# Side-chain swaps in a minibinder against a Capnocytophaga TriTu family immunity protein

The target was a TriTu family immunity protein from Capnocytophaga, with the sequence: MNTLSMIDVEPFIKEVLEKKIPEENIRSFGEHNQGIVVDFETETHLKRFTVWRDYLRCDYEALCIATDELSVYESEEFDNVEQLIGIFDRFYHNVSPSS

The starting design was a helical minibinder of 84 residues: MSESEEERIRREALREVHRGIMNAYGSIRQLEREGKKEEAEAIRKYAEEMIEVLKRIDDPEFVEKVLRSLPRELRREVERLMRQ

Folding the sequences together gives this model.
């Protein structure tokens, strides 16, 4: 059991907000009790990336705007901030052009 | 996407249950760190009620998907509660 987060996610926050998502596409960014939620939009999808800091796990999901249907929902573990950034990169790049 | 409506409904349900469990136990951990034991206990009872509903659905395949979506320590806790 992990009673305190052992990973500083500030590098993830900085990388995502400053370098990966154009500011105009960010719908919201927020910290909550257990982690971080980033909502962003593409032409076709509303996307959410959730980081559960205390459990070293992230979720990613995509809602098709035209149909209001959830087309992607996945959850993955990470061991360090570099893996977390990599998961986000895969989700952001691999889904954006087609979805 | 060529998937059935049933697959979409299951995905939505998985999302709701997974996020509900993660939110509940994350809140419990945070409240306990802050010394707010009564508030943490209230959330714990809510989480146990959600797991009781999951148990009563009696859908082993869905339950397995939920469990696999959880961190190891939460998986063990949910499994323990479901055996009660």
């Amino acid at each position: 059991m992990n009673t305190l987060s052992m990973i500083d996610v500030e590098p993830f926050i900085k990388e995502v907000l400053e370098k990966k998502i154009p500011e105009e596409n960010i719908r919201s960014f927020g910290e909550h009790n257990q982690g971080i939620v980033v909502d962003f939009e593409t032409e076709t999808h509303l996307k959410r990336f959730t980081v559960w800091r205390d459990y070293l796990r992230c979720d990613y999901e995509a809602l098709c705007i035209a149909t209001d249907e959830l087309s992607v929902y996945e959850s993955e573990e990470f061991d360090n901030v570099e893996q977390l950034i990599g998961i986000f990169d895969r989700f952001y790049h691999n889904v954006s052009p087609s979805s | 996407m060529s998937e059935s409506e049933e697959e979409r409904i299951r995905r939505e349900a998985l999302r709701e249950v997974h996020r509900g469990i993660m939110n509940a136990y994350g809140s419990i951990r945070q409240l306990e760190r802050e010394g707010k034991k009564e508030e943490a206990e209230a959330i714990r009872k809510y989480a146990e009620e959600m797991i009781e509903v999951l148990k009563r659905i009696d859908d082993p395949e869905f339950v397995e998907k939920v469990l696999r979506s959880l961190p190891r320590e939460l998986r063990r806790e949910v499994e323990r509660l479901m055996r009660q």

The site lay mainly across the target's strands, where the acidic Asp59 and Glu61 sat among Arg48, Thr50, Arg57 and the aromatic Trp52 and Tyr73. It extended to helical Asp54 and Tyr55, and to Asn33 and Gln34 in a loop. The binder faced it with its first helix and with the region joining its third and fourth helices. All structures and binding outcomes described here were predicted computationally, not measured. Each mutant was made from, and compared with, the best design up to that point, termed the baseline.

(1) M22V+R33L appeared to leave predicted affinity far lower. In the binder's first helix, Met22 had rested against target Trp52 and Tyr55, while Arg33 formed a salt bridge with target Asp54. The mutant could not be placed reliably on the target. Valine lacks methionine's reach and leucine carries no charge, so either swap could have been responsible.

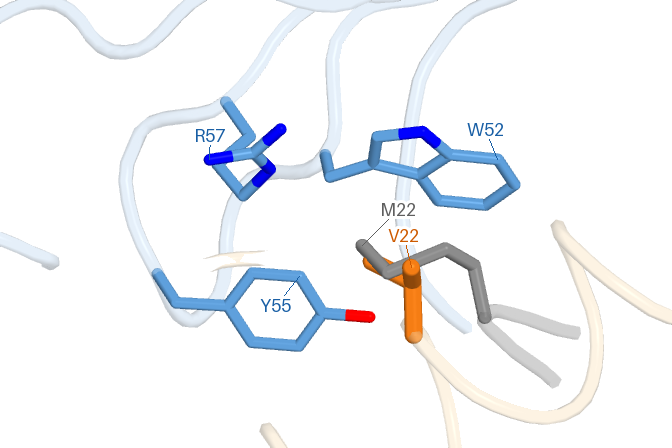
The M22V swap beside target Trp52, Tyr55 and Arg57, with the old side chain in gray, the new one in orange and target residues in blue. These views use one predicted model apiece and draw its polar contacts as dashes; the description keeps to bonds found in a majority of the models.

(2) In the N23H+L74F mutant, the binder's modelled hold was much weaker. Asn23 in the first helix had touched target Trp52, and Leu74 in the fourth had lain against target Tyr55. Both swaps put larger rings next to aromatic residues and may have crowded them, although no dependable complex emerged to show this.

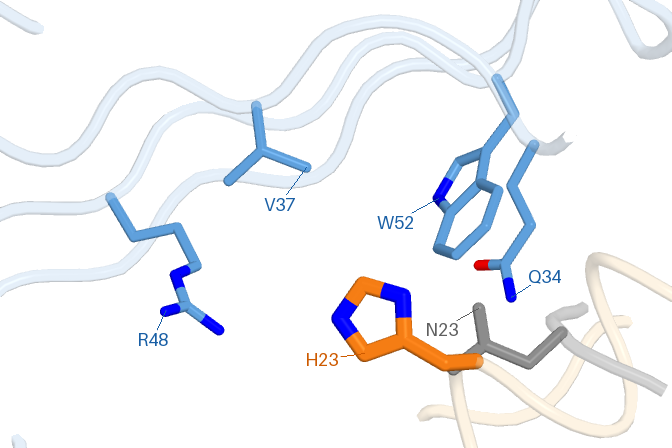
The N23H swap with target Gln34, Val37, Arg48 and Trp52.

(3) Against the baseline, R15H+L70Y was computed to be far worse. Arg15 in the first helix had paired with target Glu61 and lain along target Leu70 and Tyr73, whereas the binder's own Leu70, in a loop, only grazed target Arg57. The mutant's position was uncertain. A shorter, mostly neutral histidine would probably forfeit the salt bridge, but the bulky tyrosine may also have contributed.

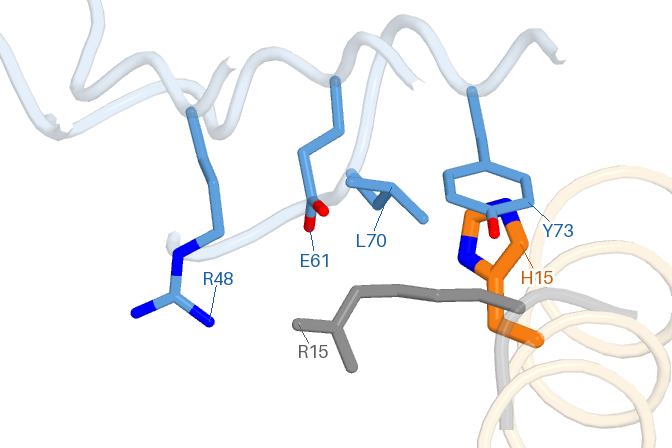
The R15H swap, overlaid on the baseline pose, with target Arg48, Glu61, Leu70 and Tyr73.

(4) Once R15E+S69D was introduced, the predicted interaction weakened sharply, leaving no well-defined binding mode. Glutamate at binder position 15 would face its former partner, target Glu61, with a like charge. Ser69 in the third helix had made a backbone hydrogen bond to target Arg57, which aspartate could in principle retain. Repulsion at position 15 was thus a plausible, though unisolated, cause.

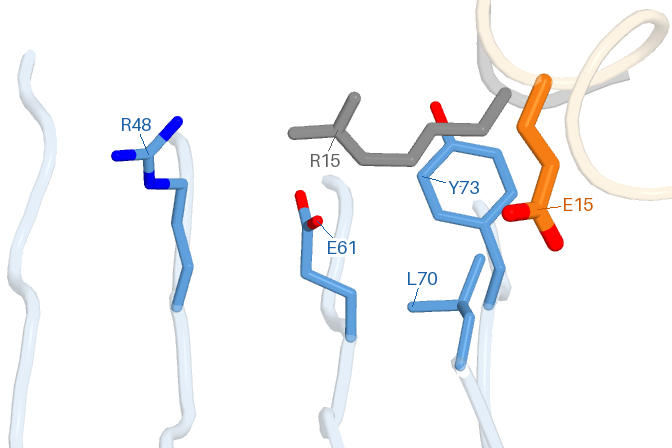
The R15E swap, superimposed on the baseline pose, near target Arg48, Glu61, Leu70 and Tyr73.

(5) Introducing M22S+L74F brought a steep decline in expected binding, with no trustworthy placement of the binder. Its Met22 and Leu74 had both contacted target Tyr55, and Met22 also reached Trp52. Serine would remove much of that nonpolar cover, while phenylalanine might not fit where leucine had. The starting design remained the baseline.

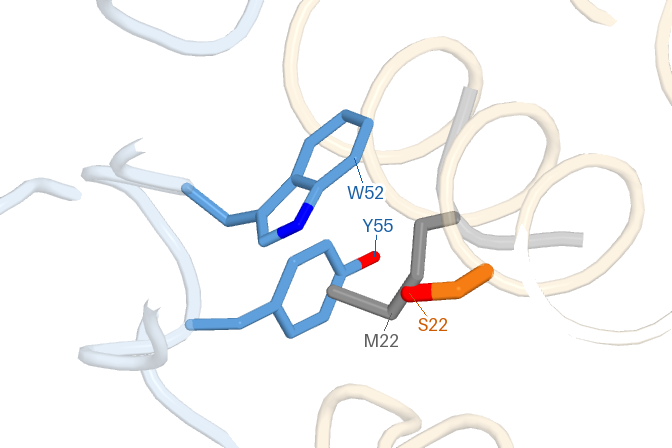
The M22S swap, laid onto the baseline pose, with target Trp52 and Tyr55.

(6) R19K+R80E seemed to leave predicted affinity higher. Arg19 in the first helix had hydrogen-bonded to target Thr50 and bridged to Asp59 and Glu61, close to the like-charged Arg48. Lysine kept the Glu61 bridge, remained near Arg48 and settled against target Tyr73. Binder position 80, in the fourth helix, made no lasting contact before or after, while binder Arg72 gained a backbone hydrogen bond to target Glu77. The smaller cation may have fitted more easily, but the contacts did not clearly explain the gain. Both swaps were carried forward.

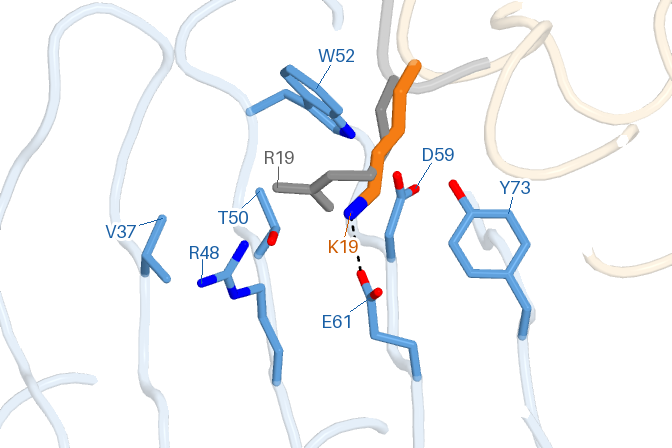
The R19K swap among target Arg48, Thr50, Trp52, Asp59, Glu61 and Tyr73.

(7) In the S27T+R33I mutant, the computed hold on the target was far weaker, and no reliable arrangement was found. In the first helix, Ser27 had hydrogen-bonded to target Gln34, and Arg33 had paired with target Asp54 despite lying near Arg53. Threonine preserves a hydroxyl, whereas isoleucine removes a charge and branches close to the helical backbone, making R33I the likelier cause.

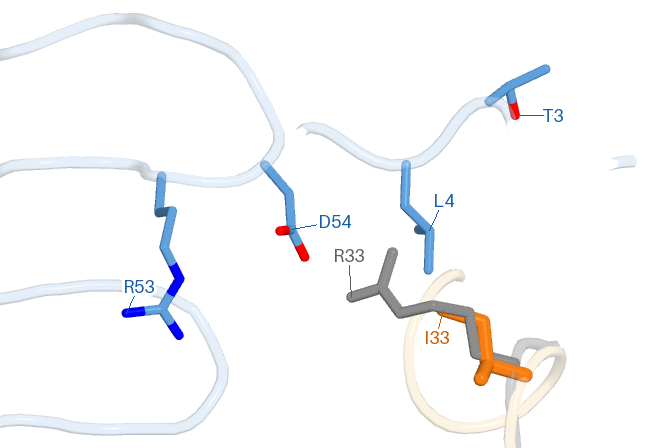
The R33I swap with target Thr3, Leu4, Arg53 and Asp54.

(8) Relative to the baseline, L70M+L74A was predicted to be much worse. The binder's loop residue Leu70 had only brushed target Arg57 and Glu77, while its Leu74 leaned on target Tyr55. Alanine would shrink that contact, and either swap might have disturbed the binder's own packing. The mutant complex was too uncertain to distinguish these possibilities.

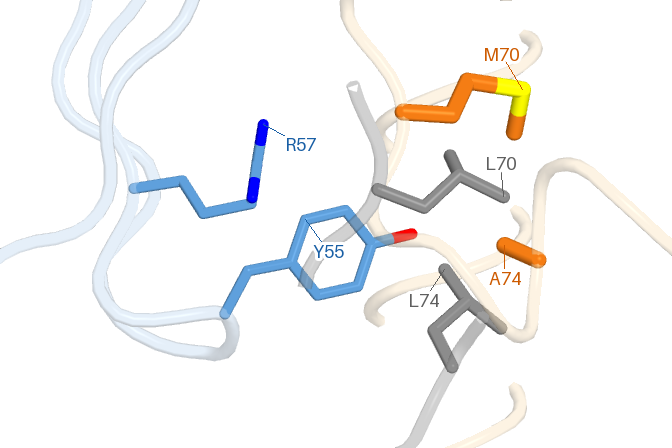
The L70M and L74A swaps beside target Tyr55 and Arg57.

(9) Once S27T+S69L was introduced, the modelled interaction strengthened. Binder Thr27 retained the hydrogen bond to target Gln34. Binder Leu69 kept the backbone bond to target Arg57, added one to Ser75 and lay against Tyr73 and Glu74, suggesting that the larger nonpolar side chain covered surface that serine could not. The binder also shifted: its Arg8, His18 and Lys19 gained polar contacts with target Asp68, Tyr73 and Thr50, respectively, while its Arg11 lost a hydrogen bond to the backbone of target Leu70. Both swaps entered the baseline. The tolerance of Thr27 here further implicated R33I in mutant 7.

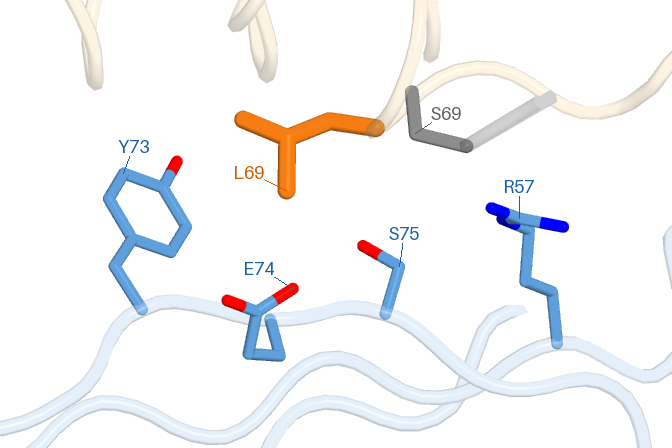
The S69L swap with target Arg57, Tyr73, Glu74 and Ser75.

(10) Introducing H18R+K19R produced a large fall in predicted binding. In the first helix, His18 had touched target Asp59 and hydrogen-bonded to Tyr73. Its neighbour Lys19 had engaged target Thr50, Trp52, Asp59 and Glu61. No credible docking remained, perhaps because adjacent arginines were too bulky for this network. Arginine had been accommodated at position 19 in the starting design, so its effect probably depended on context.

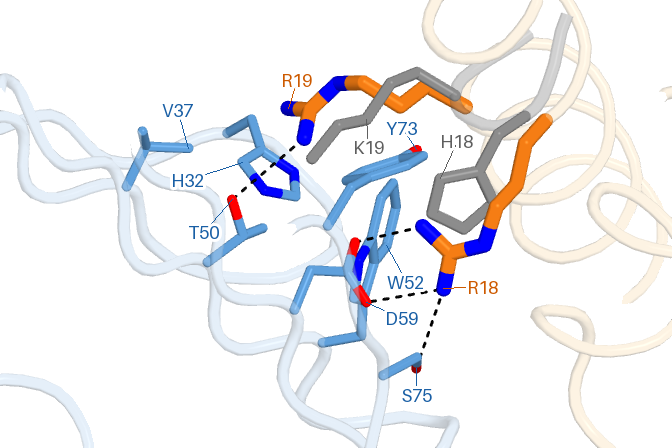
The H18R and K19R swaps near target Thr50, Trp52, Asp59 and Tyr73.

(11) R15L+Q30H appeared to leave expected affinity much lower, with the binder's placement unresolved. Its Arg15 had maintained the salt bridge to target Glu61, whereas Gln30, further along the first helix, scarcely reached target Asn33. Leucine cannot pair with a carboxylate, so the result again suggested a need for positive charge at position 15, without excluding an effect of His30.

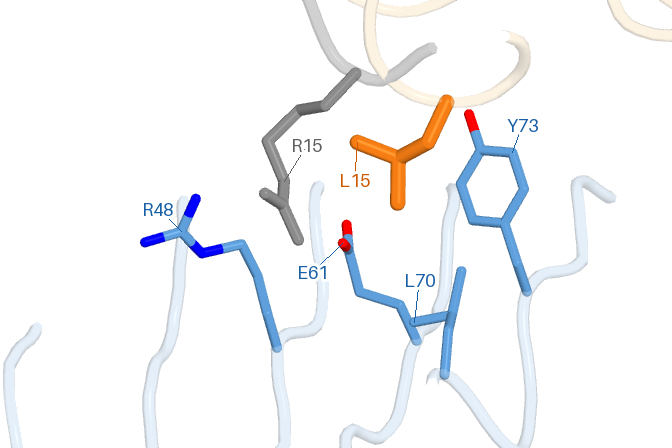
The R15L swap with target Arg48, Glu61, Leu70 and Tyr73.

(12) In the R29Q mutant, the binder's predicted hold was stronger. Arg29 in the first helix had hydrogen-bonded to the backbone of target Asp54 and rested on Tyr55, yet glutamine made no persistent contact. Elsewhere, binder Arg11 gained a salt bridge to target Asp68, and binder Met22 a backbone hydrogen bond to target Tyr55. The binder's Lys19, Arg33 and Leu74 lost their respective interactions with target Asp59, Asp54 and Tyr55. The gain belonged to this lone swap, although the mixed contact changes offered no clear reason for it. Gln29 was retained.

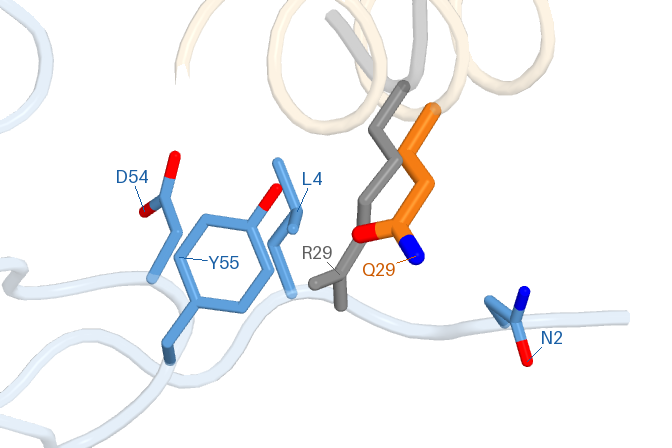
The R29Q swap beside target Asn2, Leu4, Asp54 and Tyr55.

(13) Compared with the baseline, L14F+Y25F was computed to be better. Both first-helix positions kept their partners: residue 14 lay against target Tyr73, and residue 25 only skimmed target Tyr55. The salt bridges from binder Lys19 and Arg33 to target Asp59 and Asp54 returned, and binder Arg68 replaced Lys65 as the partner of target Glu74. Phe14 may have offered Tyr73 a broader, aromatic surface, but neither swap was tested alone. Both were carried forward.

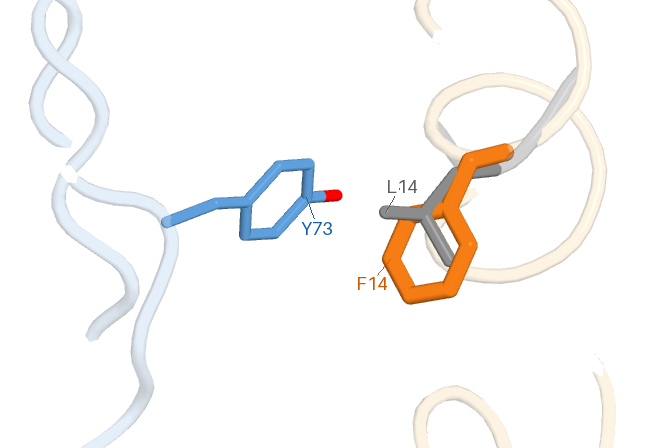
The L14F swap next to target Tyr73.

(14) Once E3N+R11K was introduced, the predicted interaction weakened greatly. Binder position 3, in a loop, had no stable target contact in either form. Arg11 in the first helix had stretched across target Leu63 and Leu70 and held Asp68 through both a salt bridge and a hydrogen bond to its backbone. Lysine merely grazed target Leu70, and contacts further along the helix with target Trp52, Tyr55 and Asn33 were lost. Charge alone therefore seemed insufficient, with arginine's length and broad hydrogen-bonding group probably needed here.

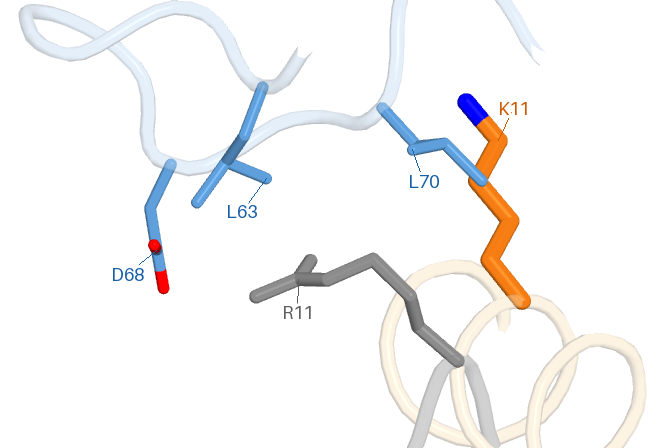
The R11K swap with target Leu63, Asp68 and Leu70.

(15) Introducing K19R+N23D gave a decline in modelled binding. Arginine at binder position 19 lost lysine's contacts with target Thr50, Trp52, Asp59 and Glu61 and sat near the positive Arg48. Binder Asp23 still touched target Trp52, as asparagine had. The lost network pointed to position 19, consistent with mutants 6 and 10, though the new negative charge a helical turn away may have helped to displace the arginine.

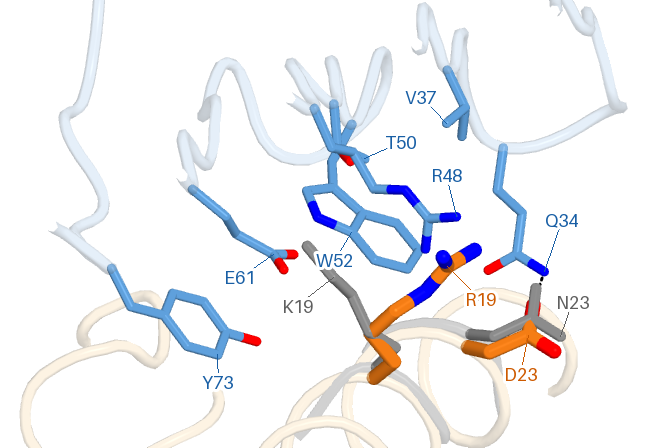
The K19R and N23D swaps among target Gln34, Arg48, Thr50, Trp52 and Glu61.

(16) S2N+R15H seemed to leave predicted affinity far lower. Binder position 2, in a loop, made no sustained contact before or after. His15 hydrogen-bonded to target Glu61 and lay against it and Tyr73, but arginine's salt bridge was gone, as was the bond from binder Gln30 to target Asn33. As with the other swaps at position 15, loss of the charge pair was the simplest inference.

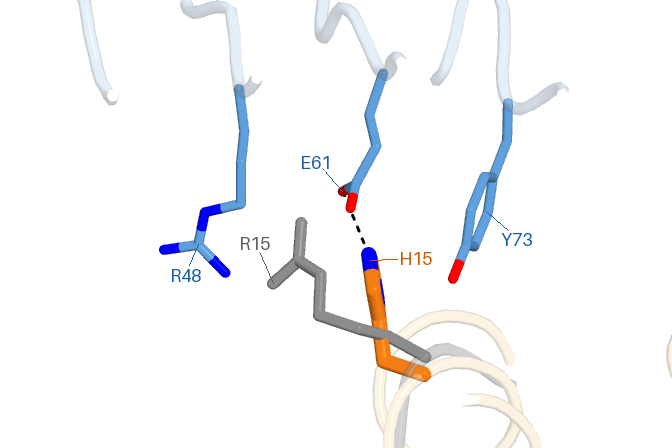
The R15H swap beside target Arg48, Glu61 and Tyr73.

The best design overall was mutant 13, which carried L14F+R19K+Y25F+S27T+R29Q+S69L+R80E and was predicted to bind far better than the starting design. Its sequence was: MSESEEERIRREAFREVHKGIMNAFGTIQQLEREGKKEEAEAIRKYAEEMIEVLKRIDDPEFVEKVLRLLPRELRREVEELMRQ

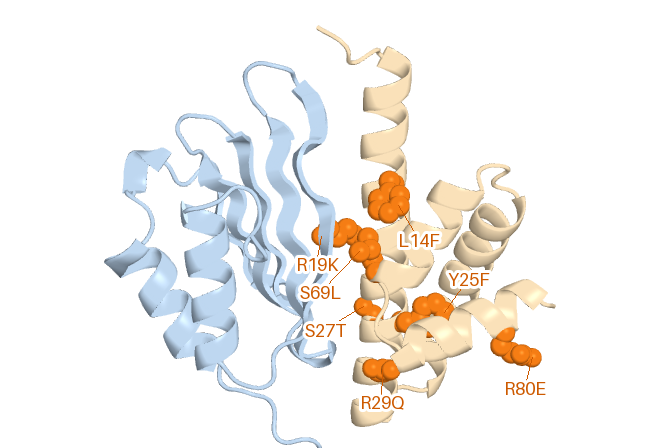
The whole final complex, with the target in pale blue, the binder in pale orange and side chains that differ from the start as orange spheres.

Taken together, the predictions favored a first helix presenting particular cations to the target's acidic strand residues: arginine at binder position 11 for Asp68, arginine at 15 for Glu61, and lysine at 19 for Asp59 and Glu61. They also favored covering the target's aromatic residues, with binder Phe14, His18 and Leu69 around Tyr73, binder Met22 and Asn23 on Trp52, and binder Met22, Pro71 and Leu74 on Tyr55. Further along the first helix, the preferred design offered a hydroxyl at 27 to target Gln34, glutamine at 30 to Asn33 and arginine at 33 to Asp54, with glutamine rather than arginine at 29.

The predictions disfavored removing the positive charge at binder position 15 or treating lysine and arginine as interchangeable at 11 and 19. Mutants with a shorter side chain at 22, arginine at 18, histidine or aspartate at 23, an aliphatic residue at 33, or alanine or phenylalanine at 74 also fared poorly. Apart from R29Q, every swap was made alongside another, so these preferences remained inferences from paired changes.